# Minibinder design review: 3-hydroxyacyl-CoA dehydrogenase

The target was a chordate 3-hydroxyacyl-CoA dehydrogenase.

Target sequence: MKLVEVIKTPMTSQKTFESLLDFSRALGKHPVACKDTPGFIVNRLLVPYLMEVVRLCERGEASKEDIDTAMKLGAGYPMGPFELLDYVGLDTTKFILDGWHEMDSKNPLFQPCPSLNKLVAEKKFGKKSGEGFYKYK

Starting binder: RNYSGYSIEEKVAIVMQVFEAQQARNPMSLPLGVAIIRADLLGELREEMEEGMSPEEQEEFMRMLEEAFREFFERFQ

Folding the sequences together gives this model.
Amino acid sequence: MKLVEVIKTPMTSQKTFESLLDFSRALGKHPVACKDTPGFIVNRLLVPYLMEVVRLCERGEASKEDIDTAMKLGAGYPMGPFELLDYVGLDTTKFILDGWHEMDSKNPLFQPCPSLNKLVAEKKFGKKSGEGFYKYK
Amino acid sequence: RNYSGYSIEEKVAIVMQVFEAQQARNPMSLPLGVAIIRADLLGELREEMEEGMSPEEQEEFMRMLEEAFREFFERFQ
Repeated sequence: MKLVEVIKTPMTSQKTFESLLDFSRALGKHPVACKDTPGFIVNRLLVPYLMEVVRLCERGEASKEDIDTAMKLGAGYPMGPFELLDYVGLDTTKFILDGWHEMDSKNPLFQPCPSLNKLVAEKKFGKKSGEGFYKYK
Repeated sequence: RNYSGYSIEEKVAIVMQVFEAQQARNPMSLPLGVAIIRADLLGELREEMEEGMSPEEQEEFMRMLEEAFREFFERFQ
């Protein structure tokens, strides 16, 4: 099933909002509502989670392989967080995080992540580039 | 702006260009199976394009628009 985040502002009429919900459902999607906030729902929650995953590994508290296994088996995630970072792209993730950091530079959830920055600087963007946190063919 | 000089097909294409540009601004969402629809842009654009359409034309516009969106989403299964 695919999700649609429908973004509304105070200027959005109820009619316009409801028509977009109906349109999304007609397409076989499940719509959810969100205000115009950075990252909306999925990215706003997922990016900080992924950065804390990387920071856990940076602190030496667990290996990336064991962290991925723990989240898949322990929380039922279909993909481990390092696998997910390599799937969506490290450059993409850094682009988003840097933008949020600029908007709110003192927020601990949005602080730069050295391991991410290093890999992007080395042009290791994930699966699309052949290497990220892991190596791919 | 006034879109009365555009065919229904051209209006659908313009809406899809705006929608696709918005997905590009949130590049992590589509790979995760999440689409973003901004009501203040896409919703208002649709309403502006429907101005001056008969009810029959509005129905055809919506059918063609749904088909275009459905084809787009099939690329991101």

All structures and binding outcomes here were computed, and none came from measurement.

## P to Y at position 31

This mutation was predicted to be tolerated but no improvement, so the starting binder remained the reference, the best design so far. Y31 kept proline's backbone hydrogen bond to target Y87 and added packing on target V88, while binder F72 reached target M1. The extra contact brought no evident benefit.

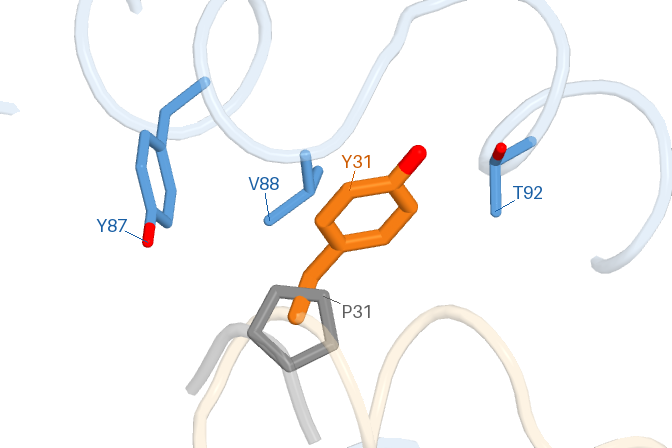
P to Y at position 31 beside target Y87, V88 and T92, with the old side chain gray, the new one orange and target residues blue. The close-ups each come from a single predicted structure, whose polar contacts are dashed; the description keeps to bonds found in a majority of the models.

## E to I at position 66

The variant was more likely to bind, by the model, and became the reference. Glutamate in helix 4 had rested against target F23, whereas isoleucine covered both F23 and L27. This hydrophobic patch probably suited a nonpolar side chain better than a carboxylate.

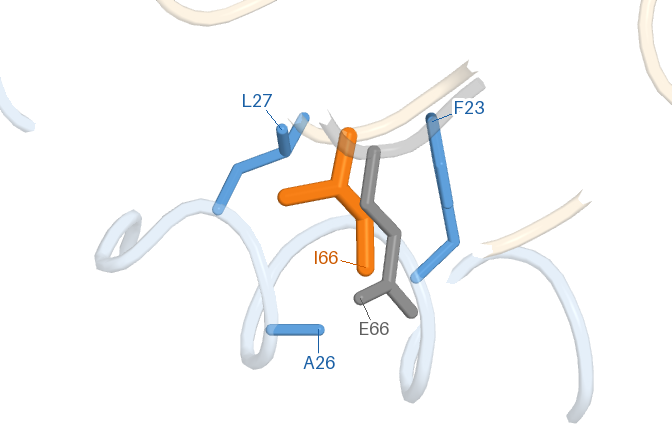
E to I at position 66, with target F23, A26 and L27.

## L to F at position 32

The predicted effect was negative. Leucine in helix 2 had sat against target L46, L84 and V88; phenylalanine gave up V88 and reached Y77 and P78. Binder P31 also lost its hydrogen bond to target Y87, suggesting that the ring displaced the helix.

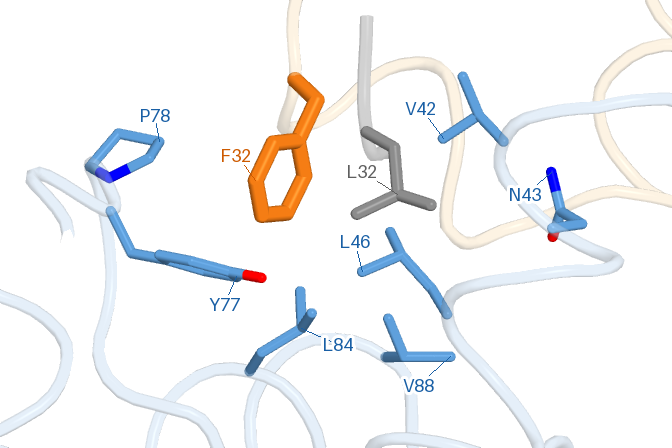
L to F at position 32, with target L46, Y77, P78, L84 and V88.

## L to Q at position 32

Glutamine was predicted to be damaging, and leucine stayed. Q32 hydrogen-bonded to target N43, but leucine's packing disappeared, as did the bond from binder P31 to target Y87. A polar contact apparently could not replace hydrophobic burial.

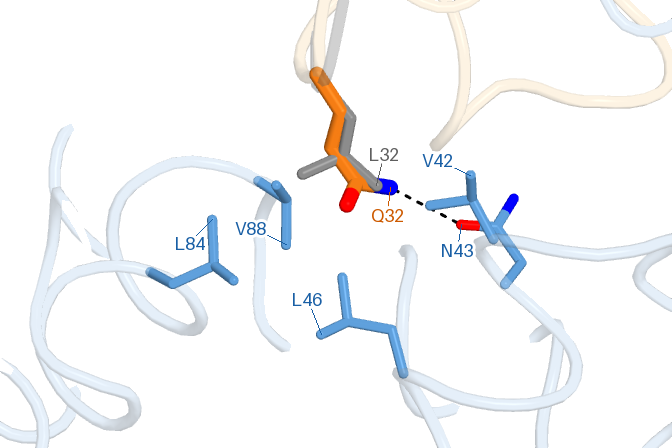
L to Q at position 32, with target N43, L46, L84 and V88.

## G to Y at position 43

By the model, this variant was far less likely to bind. Glycine in helix 3 had only grazed target T16 and L20. Tyrosine packed against T16, but binder E47 lost its hold on that residue and binder G33 lost its backbone bond to target L3. The helix may have lain too close to accommodate a ring.

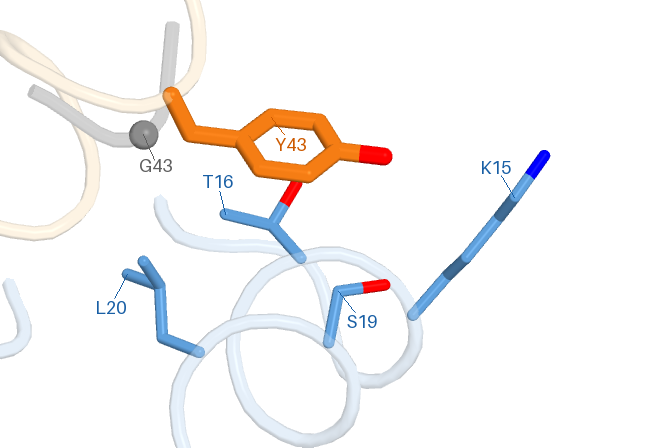
G to Y at position 43, with target K15, T16, S19 and L20.

## M to F at position 28, I to V at 37, E to M at 44 and E to M at 47

The combined predicted effect was strongly negative. F28 spread onto target L46, L50 and L84 while binder L32 lost target L46 and V88, hinting at competition for one hydrophobic surface. V37 preserved isoleucine's contacts. Neither new methionine engaged the target steadily, and the hydrogen bond to target T16 was gone. No single mutation could be blamed.

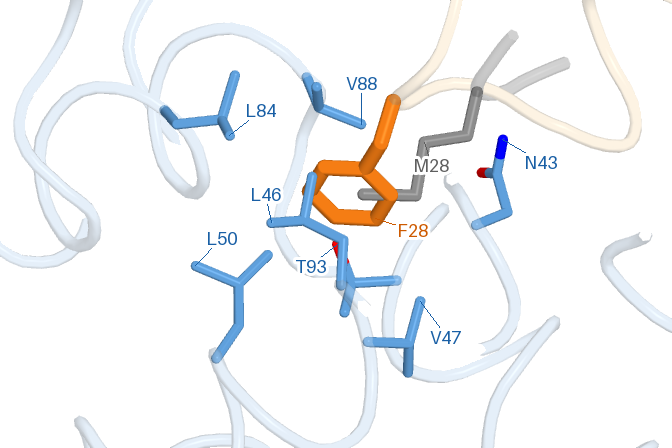
M to F at position 28, with target L46, V47, L50, L84 and V88.

## R to V at position 38, A to V at 39, I to Y at 66 and F to G at 76

Together these were predicted to be highly damaging. V38 forfeited the salt bridge to target D36, Y66 left target F23 for A26 while retaining L27, and G76 lost a faint contact with target M1. Broader packing by V39 and new hydrogen bonds from binder D40 to target T9 and T12 evidently did not compensate.

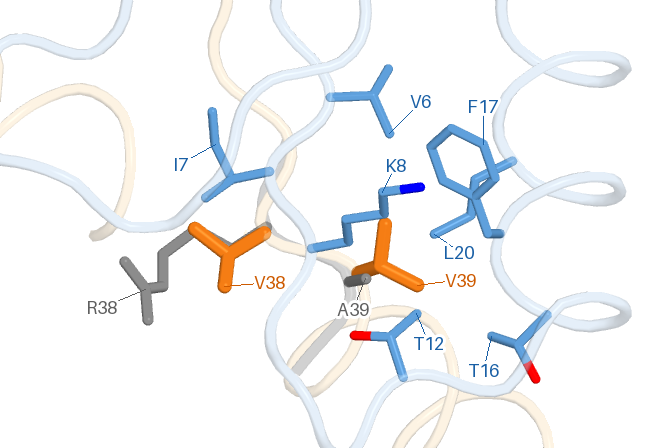
A to V at position 39 and R to V at 38, with target I7, T12, F17 and L20.

## L to R at position 32, A to M at 35, A to I at 39 and F to H at 69

The model made this variant much less likely to bind. R32 had no stable contact, and M35 lost alanine's backbone hydrogen bonds to target L3 and E5. I39 exchanged target T12 for L20, while H69 stayed on target F23 and L27. Losing both hydrophobic packing and part of the strand pairing was a plausible cause.

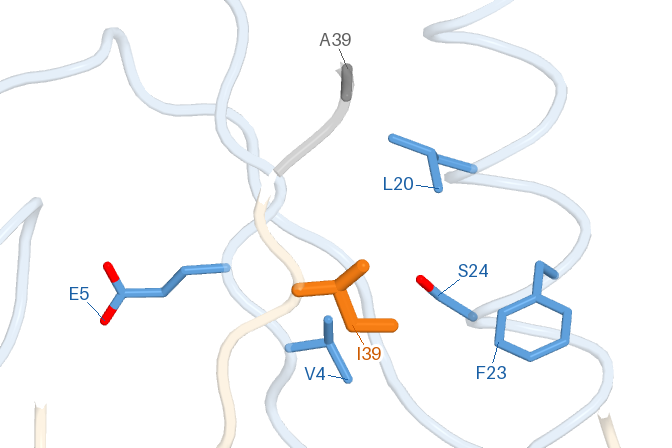
A to I at position 39, with the old binder laid onto the new pose and target V4, E5, L20 and F23 drawn.

## P to K at position 31, L to E at 41, E to D at 47 and E to R at 59

This set was predicted to be advantageous, and all four mutations entered the reference. K31 kept the backbone bond to target Y87 and packed against Y87 and V88, presumably through its aliphatic stem. D47 still hydrogen-bonded to target T16, and positions 41 and 59 had no steady contact before or after. The gain could not be assigned to one mutation, and it came despite binder G33 losing its bond to target L3.

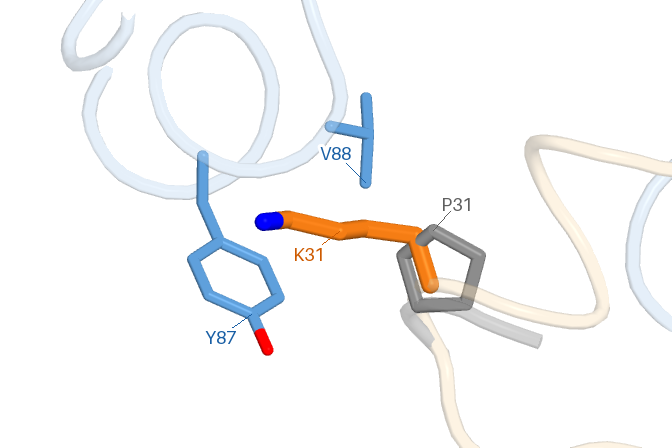
P to K at position 31, with target Y87 and V88.

## L to E at position 30, V to K at 34, L to P at 65 and F to W at 73

The predicted effect was severely negative, and the binder could not be placed with confidence. Previously, L30 had touched target M1, V34 target L3 and E5, L65 target F23, and F73 target M1 and K29. Charges at nonpolar contacts or a proline within helix 4 could have been responsible.

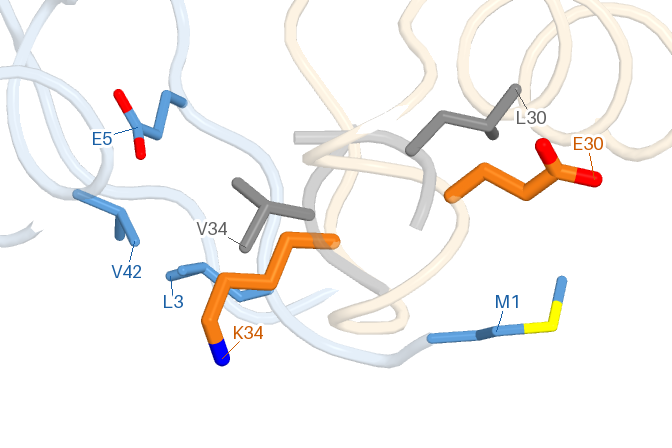
V to K at position 34 and L to E at 30, with target M1, L3, E5 and V42.

## K to R at position 31, L to F at 32, E to L at 44 and D to V at 47

This variant was far less likely to bind, by the model, and had no reliable pose from which to read contacts. F32 had already been unfavorable alone, and valine could not supply D47's side-chain hydrogen bond to target T16. Both may have contributed.

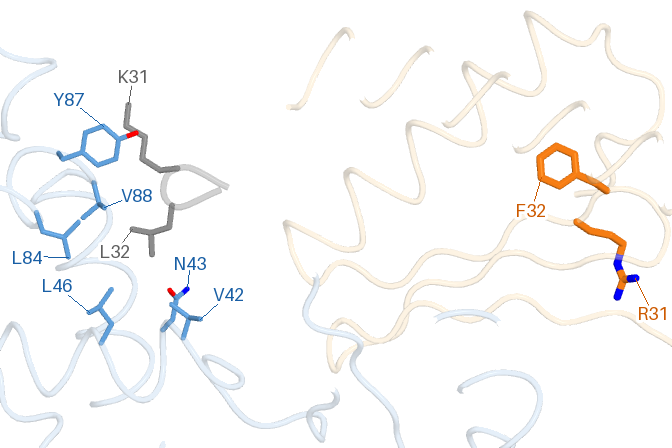
L to F at position 32 and K to R at 31, laid onto the earlier design's pose beside target L46, L84, Y87 and V88.

## V to I at position 34, I to Q at 36, L to E at 65 and F to Y at 69

These mutations were predicted to be damaging as a group. I34 added target V42, and Q36 hydrogen-bonded to target E5. E65 and Y69 remained on target F23, but binder I66 lost it, and binder L32 lost target L46. A carboxylate against the F23 ring was one likely cost.

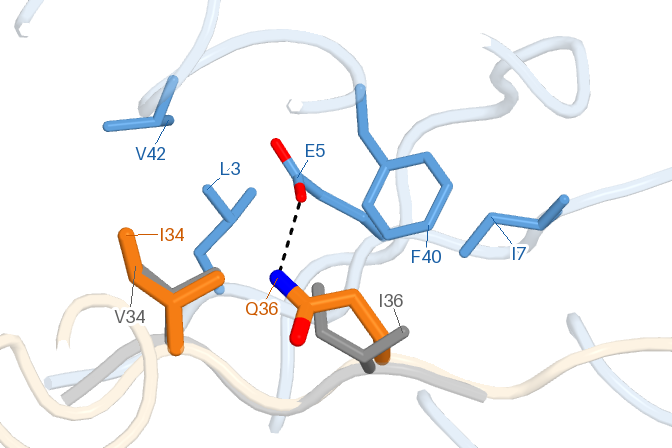
V to I at position 34 and I to Q at 36, with target L3, E5, I7, F40 and V42.

## N to D at position 2, E to A at 51, Q to R at 58 and F to N at 76

The predicted effect was positive, making this variant the reference. Positions 2, 51 and 58 had no stable target contact in either form, and N76 only brushed target M1, as phenylalanine had. Binder R46 gained packing on target F23, but the mutated residues' own contacts did not explain the result.

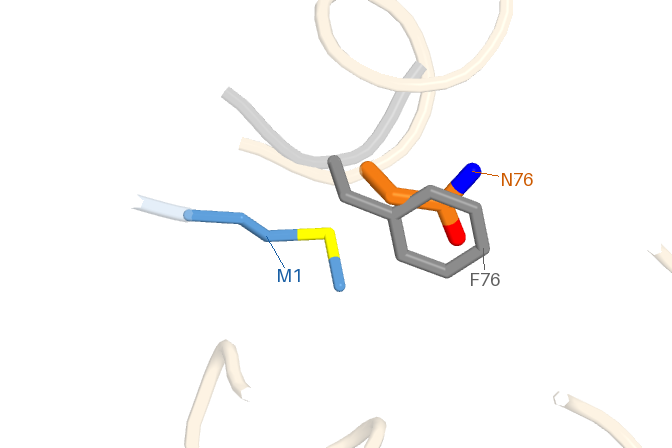
F to N at position 76, with target M1.

## G to M at position 33, V to Y at 34, D to H at 40 and F to Y at 73

This combination was predicted to be very damaging. M33 settled on target M1, H40 moved from target T9 to M11, and Y73 kept phenylalanine's partners. Y34 hydrogen-bonded to target N43 while binder S29 lost its own bond there, possibly through competition. Binder A39 and R46 also lost their packing on target T12 and F23, respectively.

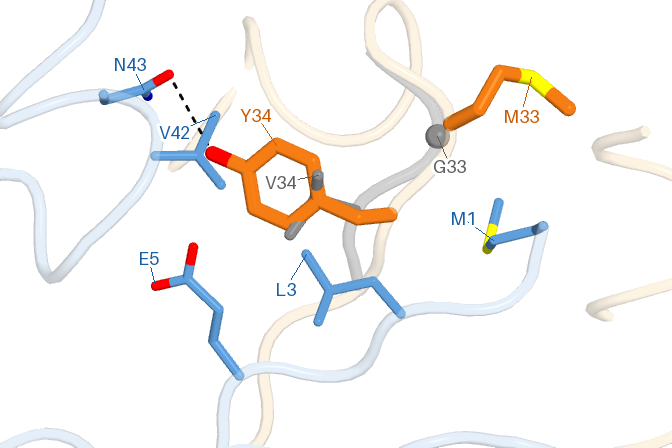
V to Y at position 34 and G to M at 33, with target M1, L3, E5, V42 and N43.

## I to V at position 36, M to L at 62, I to L at 66 and N to F at 76

The predicted effect was neutral, and the reference stood. V36 retained target I7 and F40 but lost E5, and F76 remained marginal. Both leucines lay on target F23, with L66 also covering A26 and L27, suggesting that this patch accepted various aliphatic side chains.

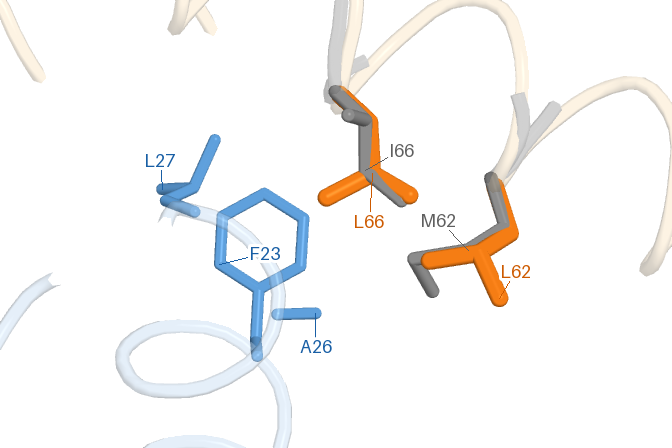
I to L at position 66 and M to L at 62, with target F23, A26 and L27.

## L to Y at position 32, L to A at 42, L to V at 65 and R to S at 70

Binding became much less likely, by the model. Y32 gained target V42 and L84 but lost V88, as phenylalanine had. A42 lost a light contact with target L20, V65 stayed on target F23, and S70 only skimmed target L27. The ring at position 32 was a reasonable suspect, although it was not tested alone.

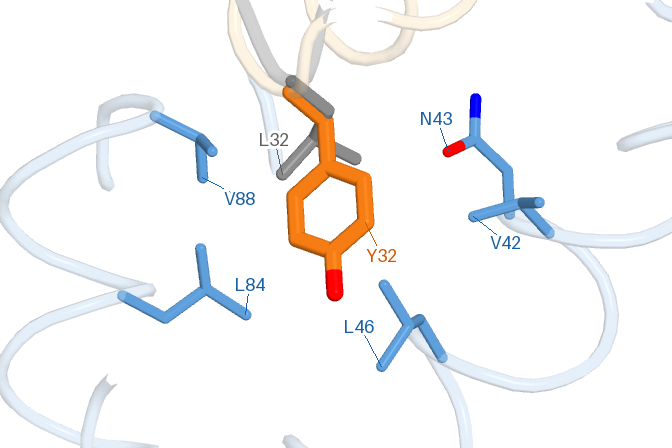
L to Y at position 32, with target V42, L46, L84 and V88.

## L to M at position 32, L to R at 42, G to K at 43 and F to Y at 72

The set had a negative predicted effect. M32 traded target V88 for L84, R42 reached target F23, K43 met target T16, and Y72 stayed peripheral. Binder K31 lost target V88 and binder A39 lost target T12, so the longer side chains may have shifted the existing fit.

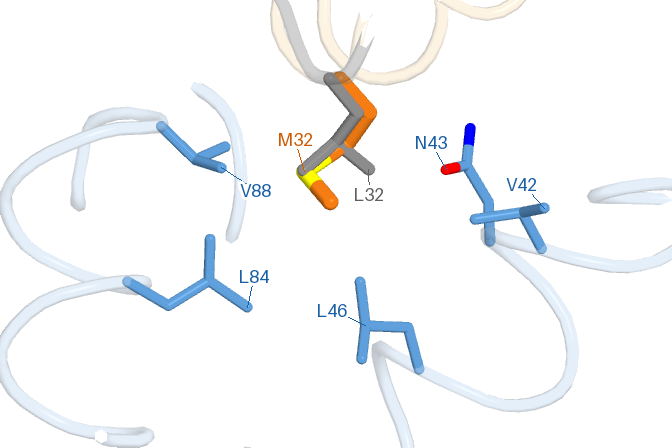
L to M at position 32, with target L46, L84 and V88.

## A to L at position 39

This mutation was predicted to be damaging. Leucine kept alanine's backbone bond to target I7 and its packing on T12, and added target V6, K8, F17 and L20. Those contacts did not explain the decline, though crowding where the binder's strand met helix 3 was possible.

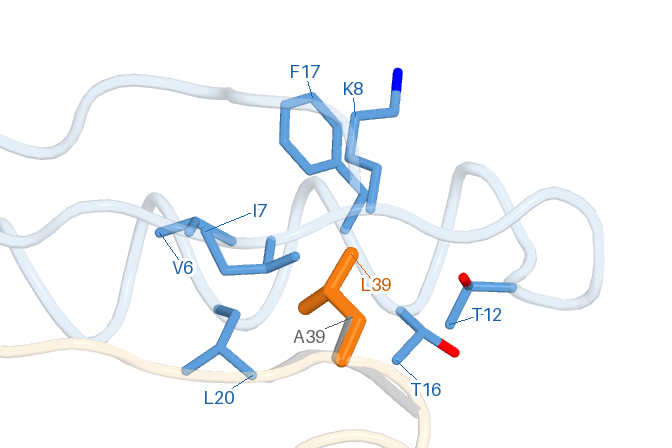
A to L at position 39, with target V6, I7, K8, T12, F17 and L20.

## K to M at position 31, D to T at 40, R to Y at 70 and F to D at 73

The variant was less likely to bind, by the model. M31 reproduced lysine's contacts, T40 loosened from target T9, and Y70 packed against target L27. D73 formed a salt bridge with target K29, which perhaps did not repay the loss of phenylalanine's packing on target M1 and K29.

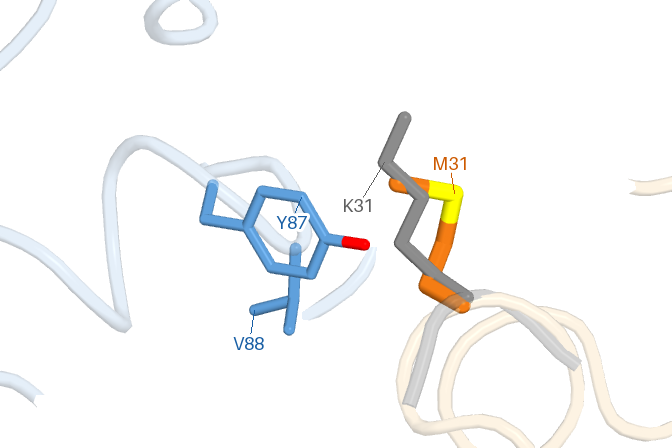
K to M at position 31, with target Y87 and V88.

## The final design

The best design was the reference established by the mutations at positions 2, 51, 58 and 76. It also carried E to I at position 66 and the set accepted at 31, 41, 47 and 59. By the model, it was far more likely to bind than the starting binder, and its interface was predicted with confidence.

Final binder: RDYSGYSIEEKVAIVMQVFEAQQARNPMSLKLGVAIIRADELGELRDEMEAGMSPEERREFMRMLIEAFREFFERNQ

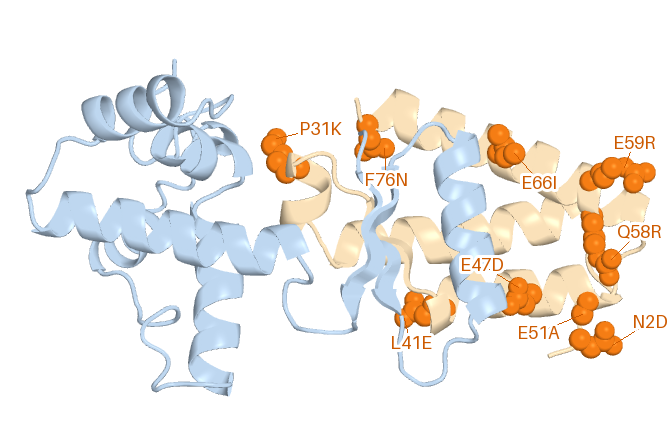
The final complex, with the target pale blue, the binder pale orange and side chains that differ from the start as orange spheres.

## What the predictions favored

The favored designs paired binder positions 35 to 39 with the backbone of target L3, E5 and I7. Alongside that pairing they kept nonpolar residues at 34, 36 and 37, a salt bridge from R38 to target D36, and hydrogen bonds from S29 to target N43 and from an acidic residue at 47 to target T16. None of these side chains was tested alone.

Two hydrophobic surfaces carried much of the remaining interface. Around target L46, V47 and V88, the predictions favored keeping binder M28 and especially L32, while position 31 accommodated proline, tyrosine or lysine. Around target F23 and L27, they favored nonpolar residues at 62, 65, 66 and 69, with F73 on target M1 and K29. E to I at position 66 was the only gain traced to a single mutation.

The predictions argued against replacing L32 and against enlarging A39 or G43. Less directly, the combined variants cautioned against proline or an acidic residue on the contact face of helix 4. Added contacts alone were a poor guide to predicted binding.